Mutating a nanobody against a SUI1 homolog

The target is the protein translation factor SUI1 homolog from Candidatus Bathyarchaeota archaeon.

Target sequence: MAGEEDLTFEDELRHLDRESSHVTVRLALRRFGRPMTLIEVHGVPKNDPSLDKMAHLMKQNLATGGTVKDGVIELQGDFRQRLKPLLVKLGFTDERIEILD

Starting nanobody, numbered sequentially along the chain: EVQLVESGGGLVQPGGSLRLSCAASGRTFNTIIMGWYRQAPGKGRELVAGINVFLNRIGYADSVKGRFTISRDNAKNTLYLQMNSLRPEDTAVYYCAFEVLKVTPGGLSDETYWGQGTLVTVSS

This is the structural model for those sequences.
Amino acid sequence: MAGEEDLTFEDELRHLDRESSHVTVRLALRRFGRPMTLIEVHGVPKNDPSLDKMAHLMKQNLATGGTVKDGVIELQGDFRQRLKPLLVKLGFTDERIEILD
Amino acid sequence: EVQLVESGGGLVQPGGSLRLSCAASGRTFNTIIMGWYRQAPGKGRELVAGINVFLNRIGYADSVKGRFTISRDNAKNTLYLQMNSLRPEDTAVYYCAFEVLKVTPGGLSDETYWGQGTLVTVSS
């Protein structure tokens, strides 16, 4: 059983460096009031390939469309309340996830 | 459905060097963590070095800092461990591990895949 409650592989790695990882999640409204979720990962270059990988995972998990534009992940819909579990799985601690109004 | 194959182990004298390789195949693009573990005879498995590939974070156990270097080649889907200044206490079976995120609409889980291991023996 790989799910022992004491430690996971993720937990062992997360202890090592958490200072440079920070993500903000905010809402933007488009034409006709349609919501978009904007995700910025601070400390990552805007052309970093990991952004496309993150966007791909987000689109799969949330069953939505989106793109990466100028280093910002844009998702169709308001996912401010649903993104945290995925961000935690990617290695962001709860304190490093800032959800804005 | 990730397969990991380690290579590069062997017998080396104290102070020597070895480079381990871990070739990955299968569905690896959702990998979030890549790492090297080791298990000495009669001891538990311990984390030696790891990479969080989304945050580009690298960590090392205190016992290997300054001597071991983890790296990867994304084009070859291969993880490396360069081991320098080897000591008898580094003797162990070394395992490559990938933690892969499984993502579906509304579902998240992960699974860790392990290689079969490669033996490193440091002895005079």

Every structure and every verdict on binding here comes from computation, not from measurement.

1. With the starting nanobody as the baseline, what do the CDR1 mutations I33F and G35R do? Result: The mutant ranks far worse and is dropped. In the baseline, binder I33 rests against target F9, E10 and L13, while binder G35 just grazes F9. The mutant cannot be placed reliably, perhaps because the larger side chains lack room against this helix.

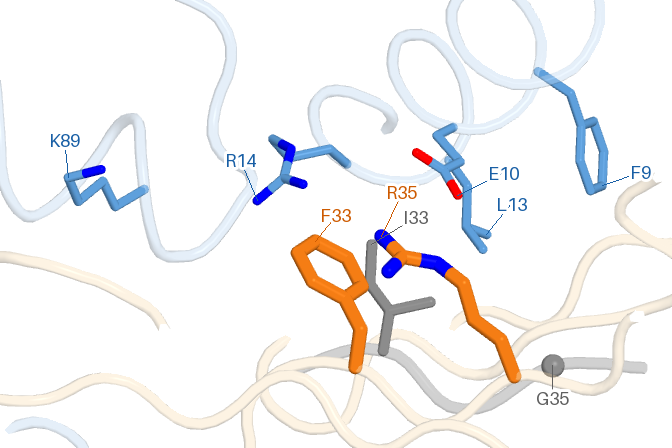
I33F and G35R near target F9, E10 and L13, with old side chains gray, new ones orange and target residues blue. These views use one predicted model apiece and draw its polar contacts as dashes; the text goes by what most predictions agree on, which may be fewer bonds.

2. What if I33F is paired with F54Y in CDR2? Result: This scores far below the baseline. Binder F54 sits among target K53, M54, L57 and L90, a largely nonpolar patch where a hydroxyl could be costly to bury. But no dependable complex emerges, and since both mutants carry I33F, tyrosine cannot be singled out.

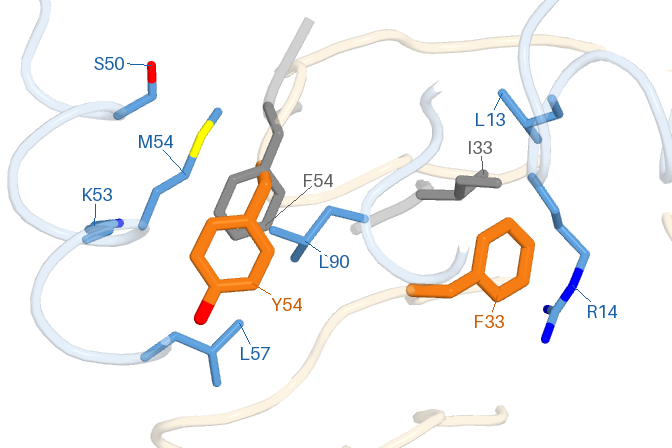
F54Y and I33F with target L13, K53, M54, L57 and L90.

3. How do G106Q and L108F fare in CDR3? Result: The mutant ranks worse. Binder G106 loses its backbone-to-backbone hydrogen bond with target N61, and neighboring G107 loses its bond too, although binder P105 gains contact with target A63. The new F108 keeps leucine's contacts with target P85 and L86 and trades N61 for K89. Glycine may permit a turn that glutamine disfavors.

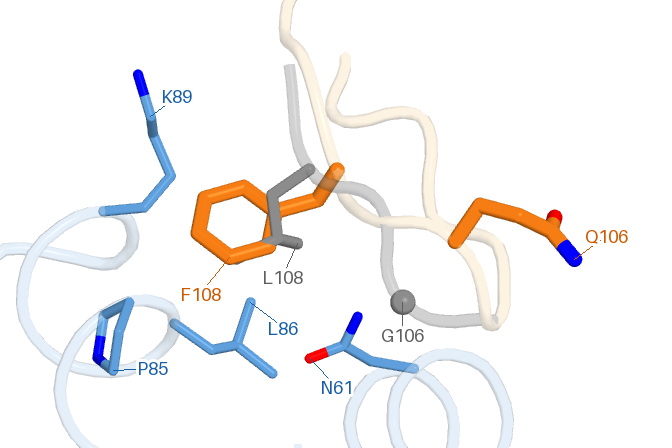
L108F and G106Q with target N61, P85, L86 and K89.

4. What follows from L108G with D110P? Result: The pair is predicted to be strongly deleterious. Glycine removes the side chain that lies against target N61, P85 and L86, and proline removes the charge that pairs with target K89. Either loss could explain why the model finds no convincing arrangement.

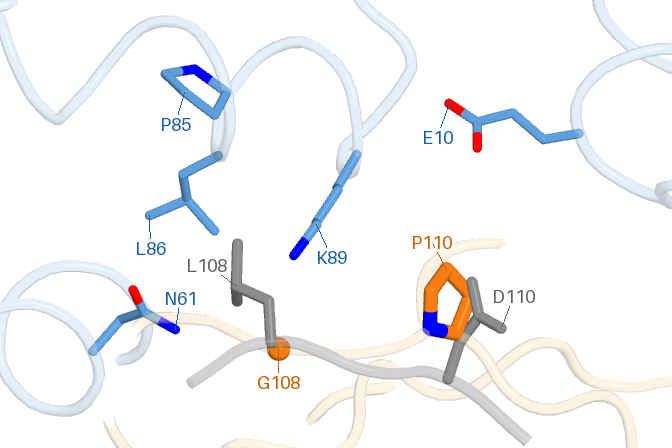
L108G and D110P with target N61, P85, L86 and K89.

5. And P105Q with G106S? Result: By the model, this mutant is much less likely to bind. Binder P105 only brushes target Q60, N61 and A63, while binder G106 bonds to the N61 backbone. The new contacts are uncertain, but proline and glycine plausibly shape the loop together.

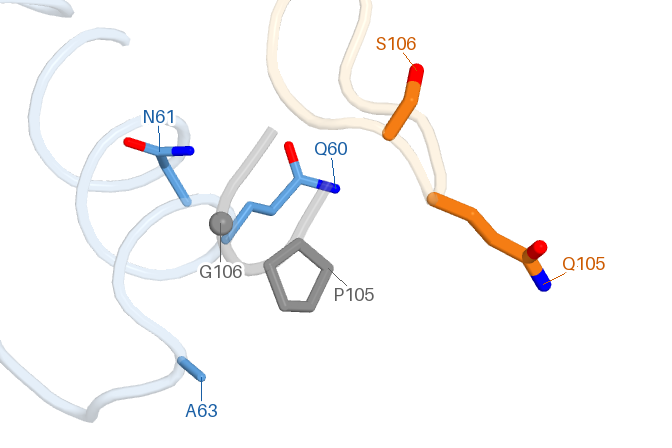
P105Q and G106S laid onto the baseline pose, near target Q60, N61 and A63.

6. Where do F29S and G107N leave the design? Result: They are predicted to be roughly neutral, and the baseline stays. Binder S29 gives up phenylalanine's contact with target H56, which appears dispensable. Binder N107 keeps the hydrogen bond to target N61, a bond made by the backbone rather than the side chain.

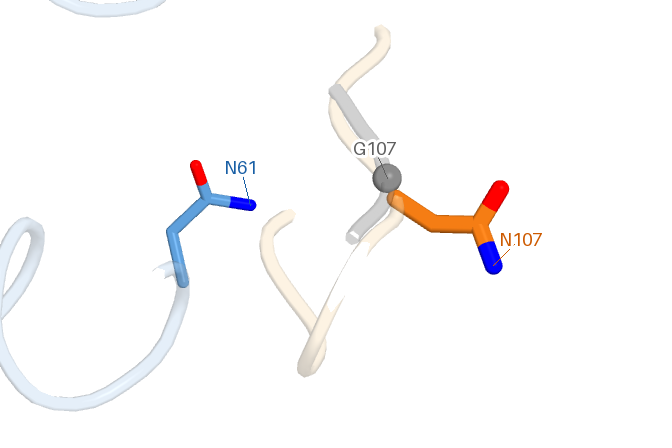
G107N beside target N61.

7. What about A97L with P105N? Result: The mutant scores below the baseline. Binder A97 lightly touches target F9, whereas leucine finds no lasting contact. Binder N105 skims target Q60, N61 and A63 as proline does. These small contact changes do not explain the drop.

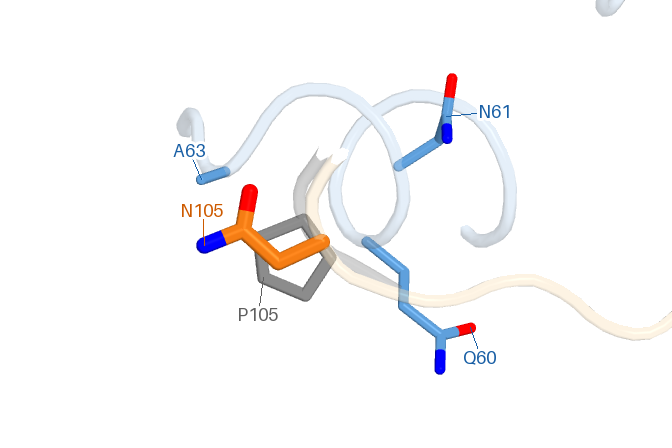
P105N near target Q60, N61 and A63.

8. How does CDR2 respond to G50L and L55D? Result: The design ranks far worse, with no trustworthy placement. Binder G50 lies just within reach of target L13, so leucine may crowd it. Binder L55 leans on target G91 and F92, nonpolar neighbors that probably suit a charged aspartate poorly.

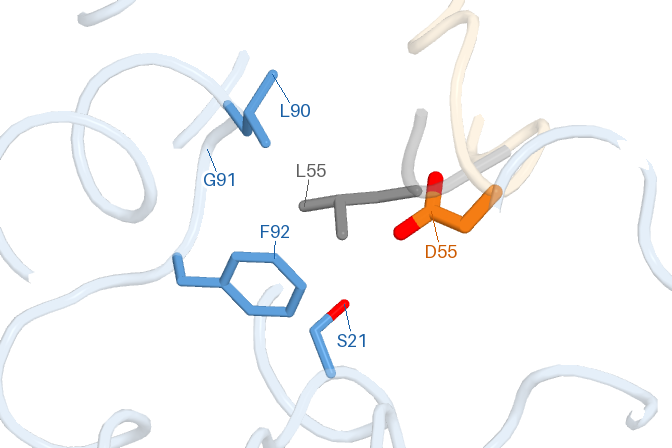
L55D laid onto the baseline pose, near target S21, L90, G91 and F92.

9. What happens when E99L accompanies G106Q? Result: Binding becomes much less likely, by the model. In the baseline, binder E99 contacts target F9 and binder G106 bonds to target N61; the mutant's geometry is unresolved. G106Q also appears in mutant 3, where bonds to N61 vanish, so it is a suspect, but neither mutation is isolated.

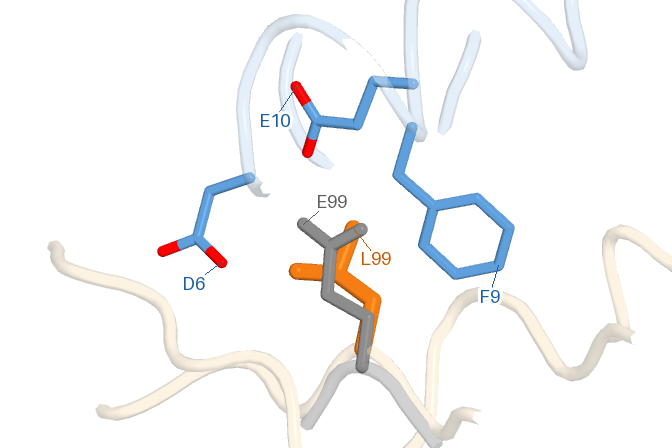
E99L near target D6, F9 and E10.

10. What is the effect of N30S and A97F? Result: The mutant scores far below the baseline. Binder N30 lies against target L57, and binder A97 sits at the edge of target F9. Serine might weaken the first contact and phenylalanine overcrowd the second, though there is no reliable structure to check.

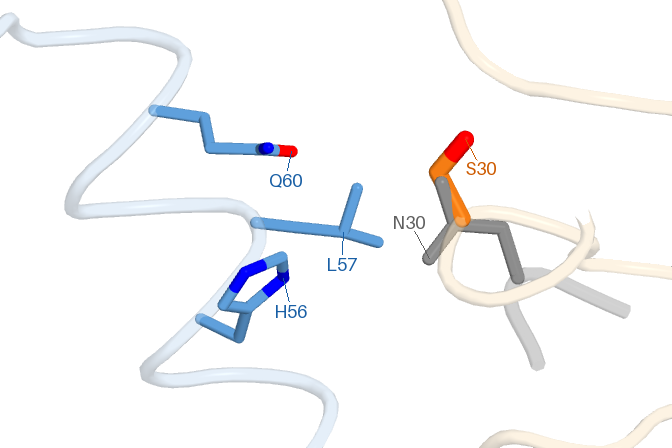
N30S near target H56, L57 and Q60.

11. How does L108F do alongside G50K? Result: The combination is predicted to be strongly deleterious and yields no credible complex. Binder F108 fits against target P85 and L86 in mutant 3, so suspicion leans toward lysine, which brings bulk and charge to a spot where glycine faintly meets target L13.

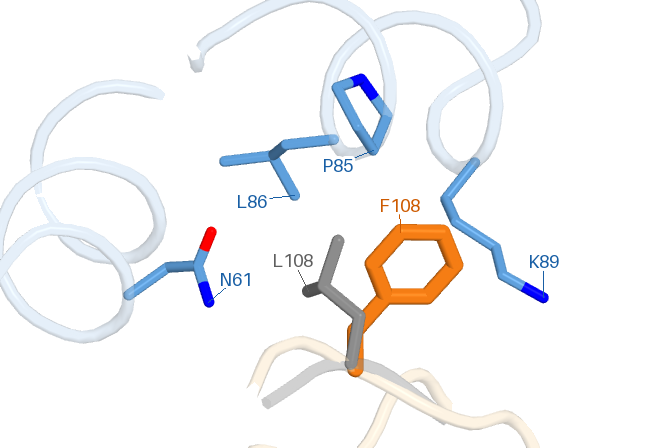
L108F laid onto the baseline pose, near target N61, P85, L86 and K89.

12. What do N30H and L108N bring? Result: The mutant ranks far worse, and its position on the target is uncertain. Histidine puts a ring where binder N30 meets target L57, and asparagine puts a polar group where binder L108 covers target P85 and L86. Lost hydrophobic packing is one plausible cause.

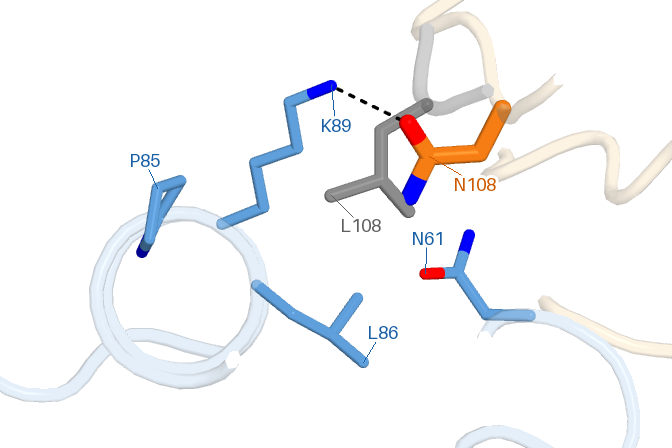
L108N near target N61, P85, L86 and K89.

13. How does R57A with V103I compare? Result: It is less likely to bind, by the model. Binder I103 keeps valine's contacts with target L57, Q60 and N61. Binder A57, however, loses arginine's salt bridge to target D17 and hydrogen bond to S20, and merely grazes E19. That loss seems the likelier cause.

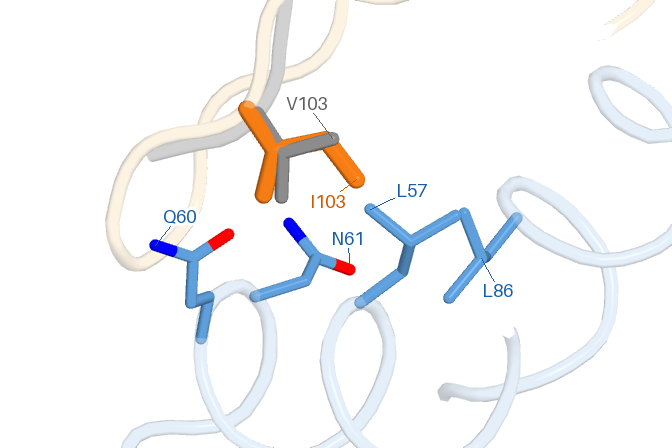
V103I near target L57, Q60, N61 and L86.

14. What about N52S with G106V? Result: The mutant scores below the baseline. Binder N52 hydrogen-bonds to the backbone of target L90, whereas the shorter serine only brushes L13 and L90. Binder positions 106 and 107 both lose their bonds to target N61, again suggesting that the turn prefers glycine at 106.

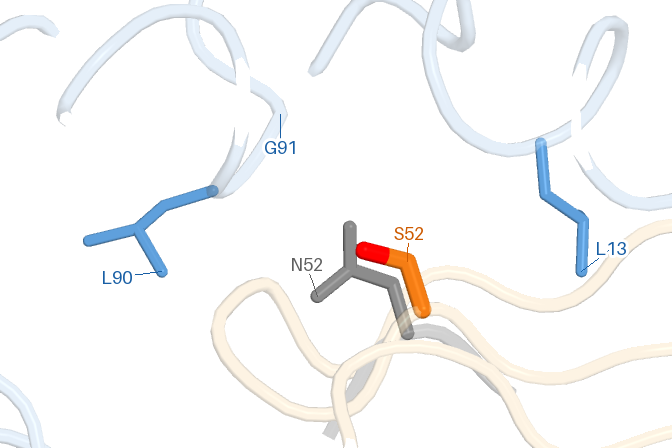
N52S near target L13, L90 and G91.

15. What comes of F54M with E99L? Result: The mutant ranks better and becomes the baseline, so both mutations carry forward. Binder M54 keeps the contacts with target K53 and M54, gives up L57 and L90, and adds a backbone hydrogen bond to S50. Binder I32 now reaches target L90. Binder L99 meets target F9 as glutamate does, and a nonpolar partner may suit that ring better. Yet E99L is also in mutant 9, so context matters and neither mutation earns sole credit.

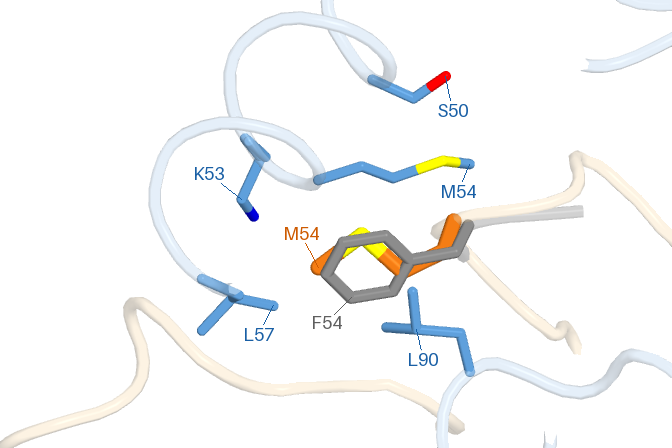
F54M with target S50, K53, M54, L57 and L90.

16. On this baseline, what do G59K and T104I do? Result: They are predicted to be strongly deleterious and are not kept. Binder G59 has only slight contact with target L13 and L16, where lysine may be too large and polar. Binder T104 bonds to target N61 through its backbone, which isoleucine could in principle preserve. Without a dependable structure, the cause stays open.

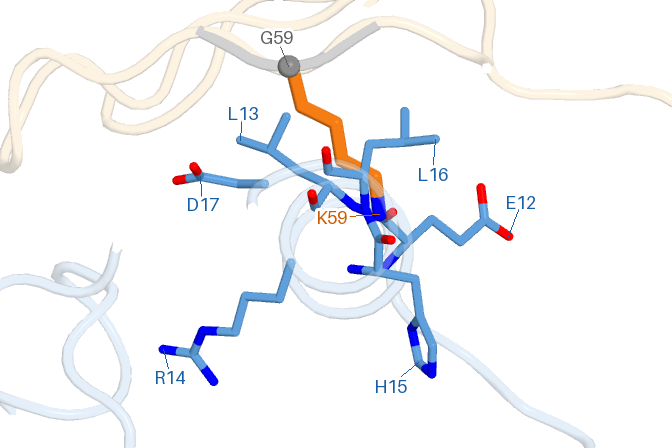
G59K laid onto the baseline pose, near target E12, L13, L16 and D17.

17. How do N52R and T104S fare? Result: The mutant scores above the baseline and replaces it. Binder R52 exchanges the hydrogen bond to target L90 for a salt bridge with E10 and packing against L13 and G91, despite the nearby positive charge of target R14. Binder S104 keeps the backbone bond to target N61. Elsewhere, binder P105 settles against target A63, and binder R57 shifts its packing from target D17 to E19. Binder I32 leaves target L90, and binder N56 loses a hydrogen bond to target D48. The new salt bridge is a plausible source of the gain, though the two mutations are not separated.

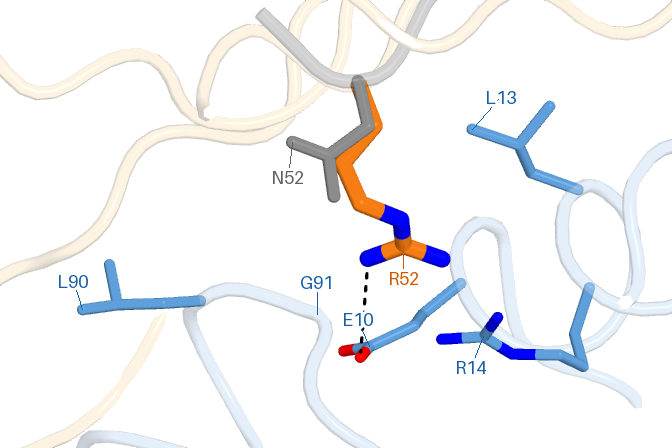
N52R with target E10, L13, R14, L90 and G91.

The best design carries N52R, F54M, E99L and T104S, and ranks far better than the start.

Final sequence: EVQLVESGGGLVQPGGSLRLSCAASGRTFNTIIMGWYRQAPGKGRELVAGIRVMLNRIGYADSVKGRFTISRDNAKNTLYLQMNSLRPEDTAVYYCAFLVLKVSPGGLSDETYWGQGTLVTVSS

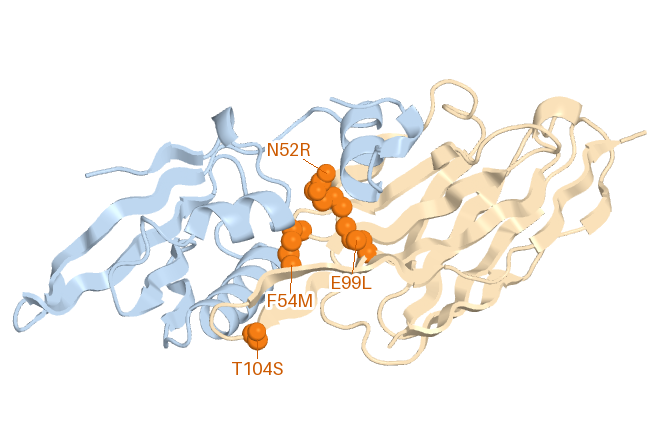
The final complex, target pale blue and binder pale orange, with the side chains changed by N52R, F54M, E99L and T104S as orange spheres.

What, then, does this target want? The predictions favor mostly nonpolar cover for the helix bearing target F9 and L13, supplied by binder I33, Y37, L47, A97 and L99, with Y37 also hydrogen-bonding to target E12. They favor hydrophobic side chains at binder 54 and 55, against target M54, L90 and F92, and leucine at binder 108, against target P85 and L86. Around these patches they favor complementary charges: binder R52 with target E10, binder R57 with target D17, and binder D110 with target K89.

In CDR3, the backbone at binder 104, 106 and 107 holds target N61. Serine at 104 and asparagine at 107 are tolerated, but every mutant that replaces binder P105 or G106 ranks lower. The predictions also disfavor added bulk at binder 33, 35, 50, 59 and 97, and polar replacements for binder L55 or L108. Because all the mutations come in pairs, each of these single-position preferences remains an inference.